Side-chain replacements in a nanobody against ribosomal protein uL13

The target is large ribosomal subunit protein uL13 from the Parcubacteria group.

Target sequence: MIKIDANNLILGRVATEIATYLLGKHRASYVPYKITGEIVEVNNSEKIVVTGKKMLQKNYYHHTGYPGHLKTIKMKELSKADLLRQAVWNMLPKNKLRVERFKLLKLV

Starting nanobody, numbered sequentially rather than by an antibody scheme: QVQLQESGGGLVQAGGSLRLSCTYSGQISDIGALGWFRQAPGKERETVATISRLTGVTQYADAVKGRFTISRDNAKDTVYLEMNSLKPEDTAVYYCASSRSPPGMGEYDNWGQGTQVTVSS

Predicted complex (target, then binder):
Amino acid sequence: MIKIDANNLILGRVATEIATYLLGKHRASYVPYKITGEIVEVNNSEKIVVTGKKMLQKNYYHHTGYPGHLKTIKMKELSKADLLRQAVWNMLPKNKLRVERFKLLKLV
Amino acid sequence: QVQLQESGGGLVQAGGSLRLSCTYSGQISDIGALGWFRQAPGKERETVATISRLTGVTQYADAVKGRFTISRDNAKDTVYLEMNSLKPEDTAVYYCASSRSPPGMGEYDNWGQGTQVTVSS
């Protein structure tokens, strides 16, 4: 298990390092087709420093089944913890192992 | 660029202790990881220990686990290697190095001159 205090760490830089550990690239036993990563426990994710773009607001559209009716479902602004999860997810390879590798990330 | 300077090497008896220091300067914001490496005569250079500059996460070679400790002092821009329970097989030139990448992801591209550690039986 790897423990990280995210207080005052820049989002993109810490997310890159976390992704390294979830993949297991820090280990000599790393192979791209196996789960060789470590559990990563992150403290203080709400205290990360976000540079560049801020939290994104997204709108989802949902049809209600009634003719001529479209209901907009707004996502709330993402918390800093959710921004970190999104950044780490985006840095993991898009393959069958992505979900299992992502499950190794624990924000406390 | 990053400049690195080691100190603290020397001659020590088996079972003894030594503390290496490495001061880094220059474009410090480019450093992702710092590490200690060693090369014995006739052997390839090997990783001893690494530390993330950002998170402080450490990694150790199996041969030194429990005996060596890497640490950093951000106020002094210095990384240390505390070496305990030294063995003759720890005899080598020890190098400090830095990488722009997180530990284990990229090559170490800035190197110090090295400091000799000799462990006598």

All structures here are computed, and the effect of each replacement is inferred from those predictions rather than measured.

What do T55G, V57I and G104E do to the starting nanobody? In its CDR2 loop, T55 lies against target I4 and hydrogen-bonds to target E17, while V57 rests on target I2 and Y21. G104 in CDR3 just grazes target K25 and H26.

Result: Predicted binding is weaker, and the mutant has no reliable placement on the target. Glycine cannot supply threonine's side-chain hydrogen bond, a plausible cost, though any of the replacements could contribute.

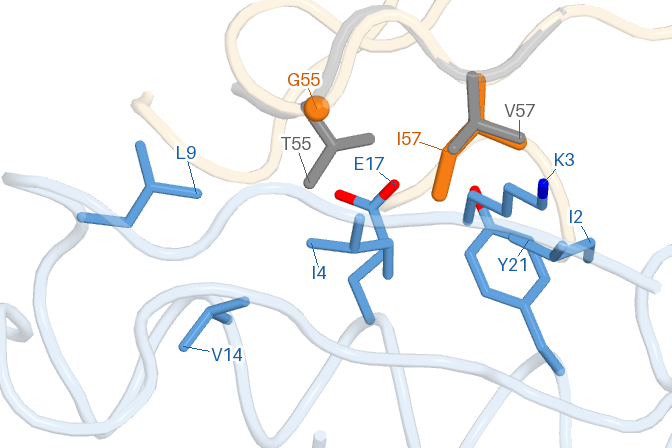
T55G and V57I overlaid on the earlier pose near target I2, I4, E17 and Y21, with old side chains gray, new ones orange and target residues blue. These views use one predicted model apiece and draw its polar contacts as dashes; some don't hold up in repeat predictions, and the text doesn't count them.

How does the starting design respond to S52Q, L54Y and T55D in CDR2? Binder S52 and T55 both hydrogen-bond to target E17, and binder L54 nestles against target L9, R13 and V14.

Result: The mutant ranks lower, and its position on the target is uncertain. Aspartate may be repelled by target E17, and the larger glutamine and tyrosine may crowd that helix.

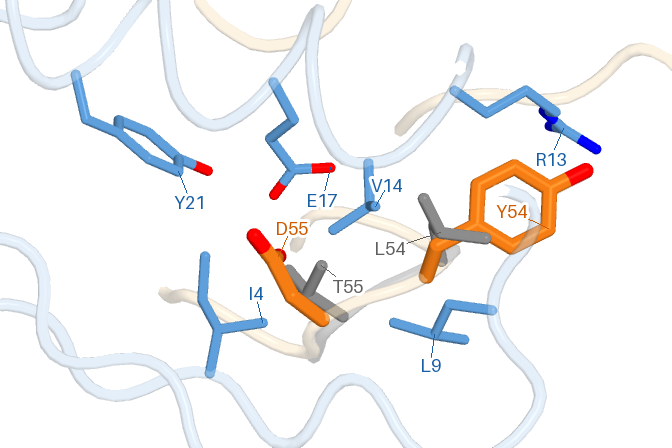
L54Y and T55D overlaid on the earlier pose beside target L9, R13, V14 and E17.

What happens with S29Y, P103M and M105N? S29 in CDR1 brushes target R13. In CDR3, P103 lightly touches target E17, T20, Y21 and H26, and M105 leans on target T20 and K25.

Result: Predicted affinity decreases, and no dependable complex emerges. Losing proline could loosen CDR3, and asparagine offers less nonpolar surface than methionine, but these effects are not separated here.

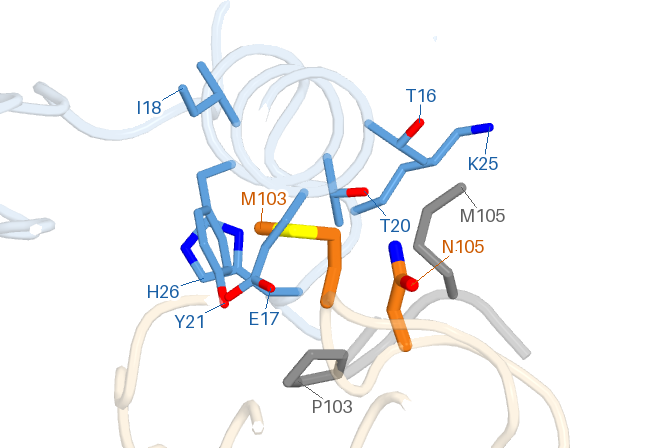
M105N and P103M overlaid on the earlier pose near target E17, T20, Y21 and K25.

What follows from combining I31D, T55W and P102N? I31 in CDR1 skims target R13, while binder T55 and the CDR3 residue P102 both meet target E17.

Result: The combination is predicted to diminish binding and leaves the binding mode unresolved. One possible cause is that bulky tryptophan cannot reproduce threonine's fit between target I4 and E17.

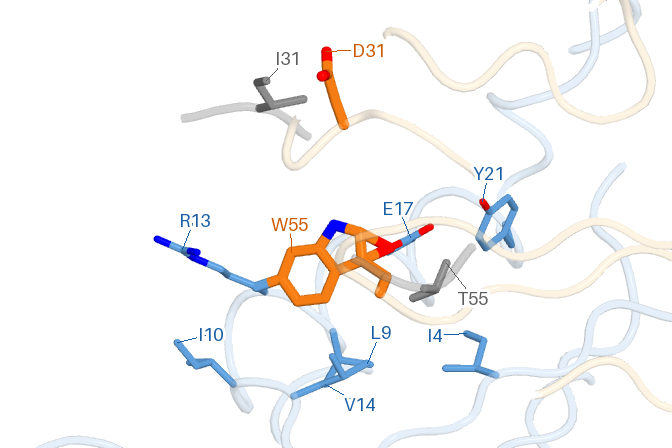
T55W and I31D with target I4, L9, R13 and E17.

What does L54K do alone? The binder's leucine covers target L9 and V14 and adjoins target R13.

Result: Predicted binding is weaker, with no trustworthy geometry to inspect. A positive charge probably suits neither the hydrophobic patch nor the neighboring arginine.

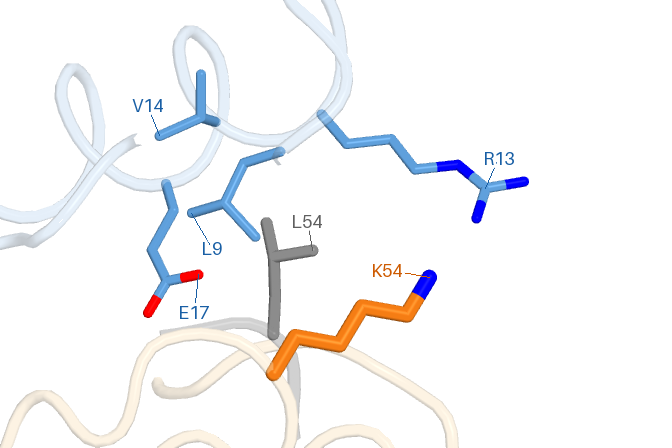
L54K beside target L9, R13, V14 and E17.

How do S29D, S52M and T55N fare together? Binder S29 is at the fringe of target R13, and the hydroxyl-bearing S52 and T55 are hydrogen-bond partners of target E17.

Result: This mutant ranks lower and cannot be placed with confidence, so the starting sequence remains the best design so far. Weaker hydrogen bonding to target E17 is a reasonable suspect, since both hydroxyls are gone.

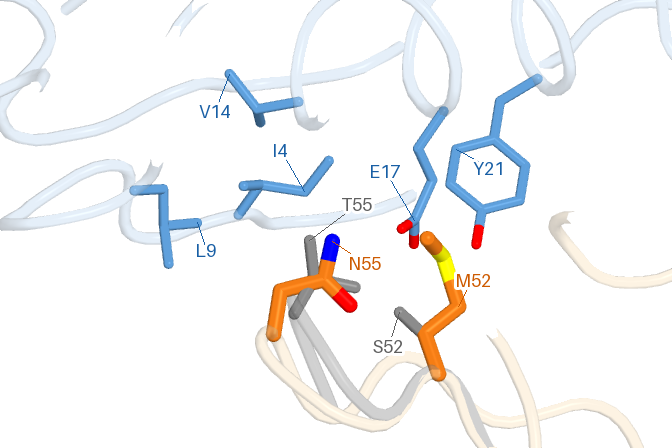
T55N and S52M overlaid on the earlier pose near target I4, E17 and Y21.

What is the effect of M105Y? This CDR3 methionine lies across target T20 and K25, where a helix gives way to a loop.

Result: Predicted affinity increases, and the mutant becomes the best design so far. Binder Y105 forms a backbone-to-backbone hydrogen bond with target K25 and rests against target R27 and A28. The broad ring likely settles onto this loop in a way that brings the two main chains together.

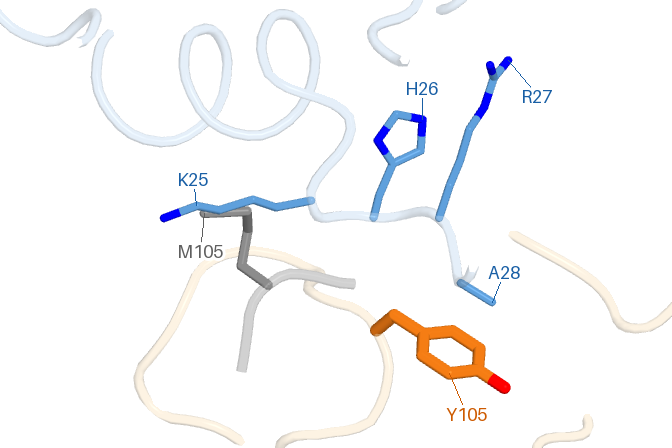
M105Y with target K25, H26, R27 and A28, the old binder overlaid on the new pose.

With Y105 carried forward, what do L54V, V57Y and P102F do? Binder L54 contacts target L9, R13 and V14, binder V57 contacts target I2 and Y21, and binder P102 now meets target E17 and T20.

Result: Predicted binding is far weaker, and no convincing arrangement is found. Either new aromatic ring might crowd the interface, or the shorter valine might lose packing. This mutant alone cannot tell them apart.

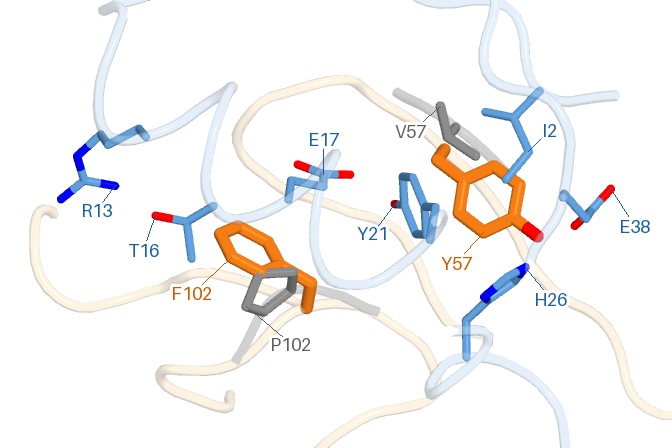
V57Y and P102F near target I2, T16, E17 and Y21.

What comes of P103Y by itself? The binder's proline makes only glancing contact with target E17, T20, Y21 and H26.

Result: Predicted affinity decreases sharply, and the nanobody has no well-defined position. Proline may hold CDR3 in shape, or it may occupy a space too tight for tyrosine. Light contact does not mean that a residue is freely replaceable.

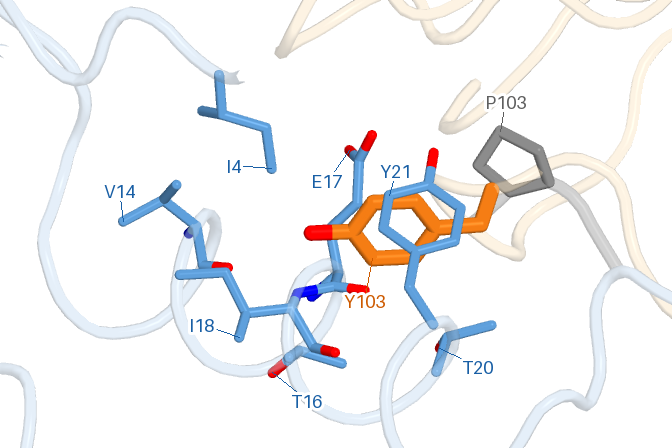
P103Y overlaid on the earlier pose beside target E17, T20 and Y21.

How does Y105F compare with the best design so far? Binder Y105 lies on target R27 and A28, with its backbone bonded to that of target K25.

Result: It ranks lower. F105 retains only a faint contact with target K25. Because the lost hydrogen bond is between backbones, the contacts do not directly explain why tyrosine's hydroxyl matters. It may help seat the ring on this polar loop.

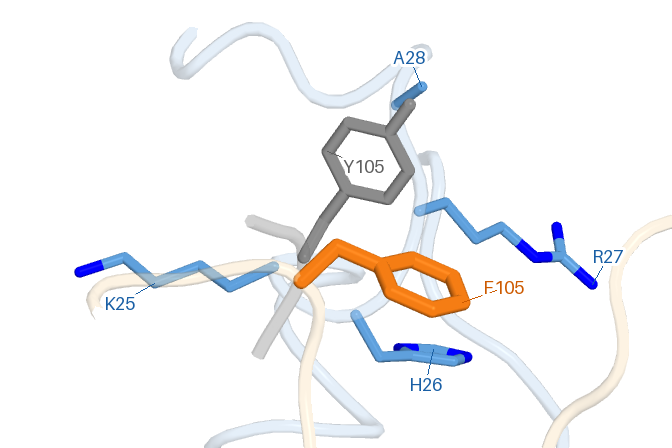
Y105F with target K25, H26, R27 and A28.

What does L54M change? The branched leucine in CDR2 sits against target L9, R13 and V14.

Result: Predicted binding is about the same, and leucine stays. Binder M54 keeps those partners and also reaches target E17. The patch seems to accept another nonpolar side chain, although the added reach brings no evident benefit.

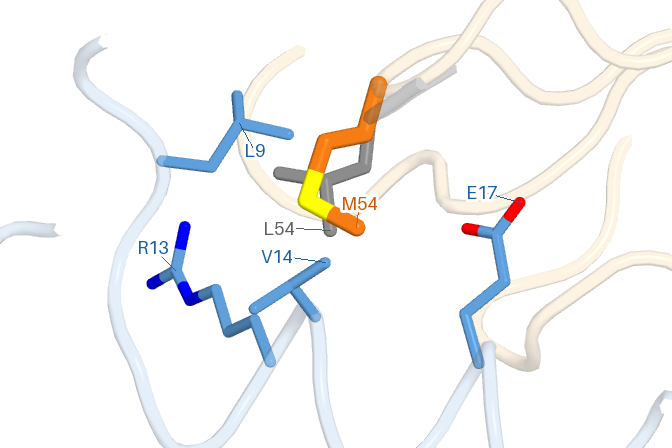
L54M beside target L9, R13, V14 and E17.

What happens when CDR1 receives S29W? The serine has only marginal contact with target R13.

Result: Predicted affinity is essentially unchanged, and the replacement is not kept. Tryptophan makes the same slight contact, which suggests that its extra bulk lies mostly outside the interface.

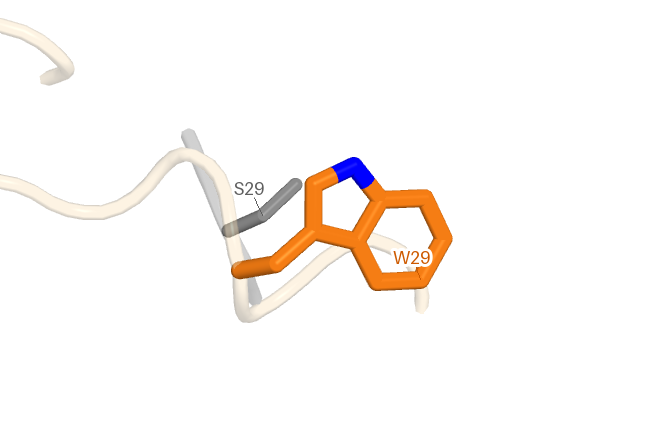
S29W, with no target residue near enough to be drawn.

How does L54R fare? Here too the residue replaced is the binder leucine lying on target L9, R13 and V14.

Result: Arginine is predicted to diminish binding. R54 still meets target R13, placing like charges close together, but no longer packs against target L9 or V14. Binder T55 also loses its packing with target I4. As with lysine, repulsion and poorer hydrophobic contact are the likely costs.

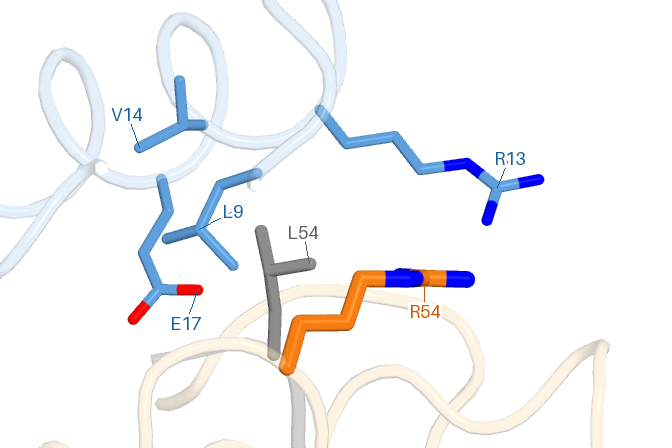
L54R beside target L9, R13, V14 and E17.

What do V57A, Q59N and P103S do together? Binder V57 rests on target I2 and Y21. Q59 in CDR2 brushes target I2 and H26, and binder P103 skims target E17, T20, Y21 and H26.

Result: The mutant ranks far lower and yields no reliable complex. Alanine may leave a gap beside target I2 and Y21, and serine may make CDR3 too flexible, but each replacement's share is unknown.

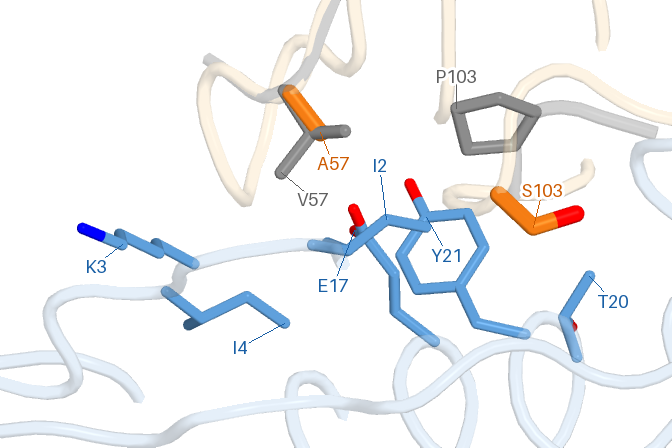
V57A and P103S overlaid on the earlier pose near target I2, E17, T20 and Y21.

What is the outcome of A33S, V57Y and T58K? Neither A33 in CDR1 nor T58 in CDR2 consistently reaches the target, whereas V57 adjoins target I2 and Y21.

Result: Predicted binding is weaker. Y57 keeps valine's partners and adds target H26, while S33 and K58 make no lasting contact. Binder S29 and Q59 gain hydrogen bonds to target R13 and H26, respectively, but binder Y105 comes away from target R27 and A28. The larger residue at 57 may shift the nanobody, sacrificing packing that is worth more than the new contacts.

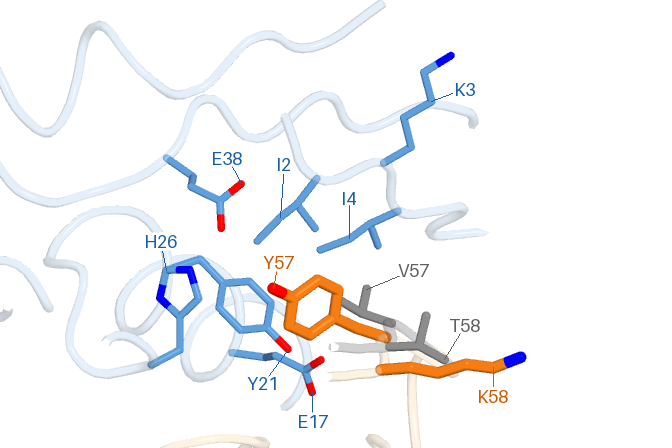
V57Y and T58K with target I2, Y21 and H26.

What do L54V, P102F and Y108F produce? Binder L54 lies against target L9, R13 and V14, and binder P102 against target E17 and T20. Y108 in CDR3 has no consistent target partner.

Result: Predicted binding is far stronger, and all three replacements join Y105 in the best design so far. V54 keeps target R13 and V14, while binder T55 picks up target L9. F102 spans target E17, T20 and Y21, binder Y105 adds target H26, and F108 still lacks a steady contact. The ring at 102 plausibly covers more of the helix while valine lets CDR2 settle closer, though no replacement is tested alone.

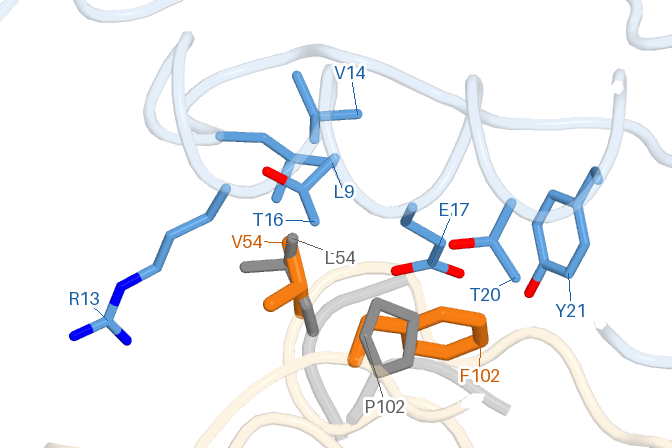
L54V and P102F with target R13, V14, E17, T20 and Y21.

On this new background, what does V57Y do alone? The binder's valine bridges target I2, on a strand, and target Y21, on the helix.

Result: Predicted affinity decreases greatly, and the pose becomes uncertain. Tyrosine is probably too large to fit without disturbing the rest of the interface. This also points to V57Y as the likely liability in its earlier combination with L54V and P102F.

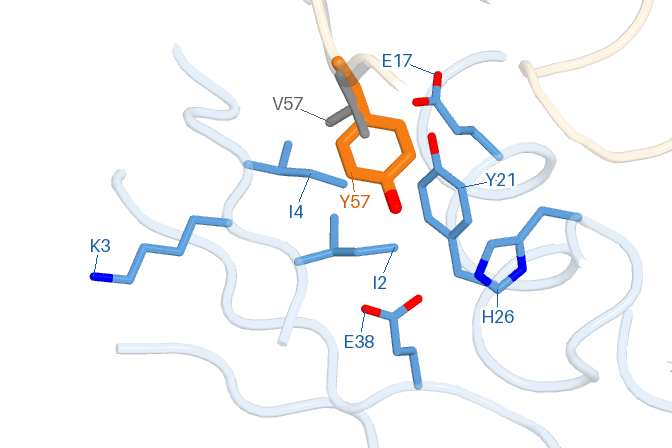
V57Y overlaid on the earlier pose near target I2, Y21 and H26.

How do D30N, V57I and Q59R affect the design? D30 in CDR1 grazes target R13, binder V57 sits on target I2 and Y21, and binder Q59 lightly touches target I2, Y21 and H26.

Result: The mutant ranks far lower. N30 gains a backbone hydrogen bond to target R13, but I57 scarcely reaches target Y21, R59 has no stable partner, and binder T55 loses its packing with target L9. Even slight enlargement at 57 may unseat CDR2, although the other replacements could also be responsible.

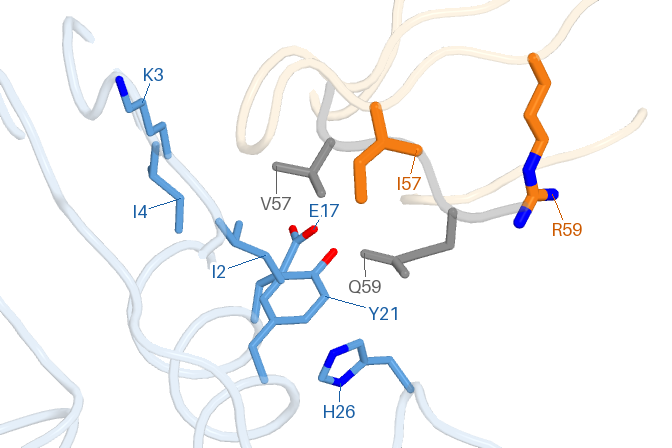
V57I and Q59R with target I2, Y21 and H26.

The best design overall carries L54V, P102F, M105Y and Y108F. It ranks far higher than the starting nanobody, and its interface is predicted with moderate confidence.

Final sequence: QVQLQESGGGLVQAGGSLRLSCTYSGQISDIGALGWFRQAPGKERETVATISRVTGVTQYADAVKGRFTISRDNAKDTVYLEMNSLKPEDTAVYYCASSRSFPGYGEFDNWGQGTQVTVSS

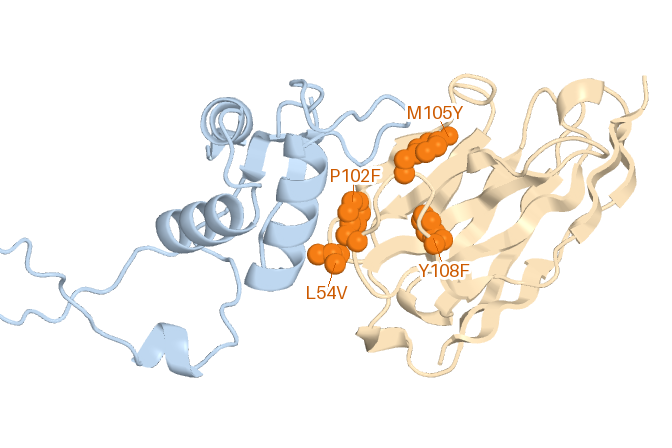
The whole final complex, with the target pale blue, the binder pale orange and side chains that differ from the start as orange spheres.

For this target, the predictions favor compact side chains in CDR2 and aromatic ones at particular CDR3 positions. Binder S52 and T55 supply small hydrogen-bonding groups for target E17, though they are only ever replaced alongside other residues. Binder position 54 suits a nonpolar residue against target R13 and V14: leucine and methionine are comparable, and valine belongs to the best combination. At binder position 57, valine fits target I2 and Y21, and every mutant that replaces it ranks lower.

In CDR3, the predictions favor tyrosine over methionine or phenylalanine at 105, where it follows the target loop from K25 to A28. They also favor keeping P103, and the best combination lays F102 across target E17, T20 and Y21. Binder S29 adds a backbone hydrogen bond to target R13, but extra bulk there shows no benefit.

The changes to avoid, according to these predictions, are a positive charge at binder position 54, tyrosine at 57 or 103, and replacements that add peripheral hydrogen bonds at the expense of the packing around binder T55 or Y105.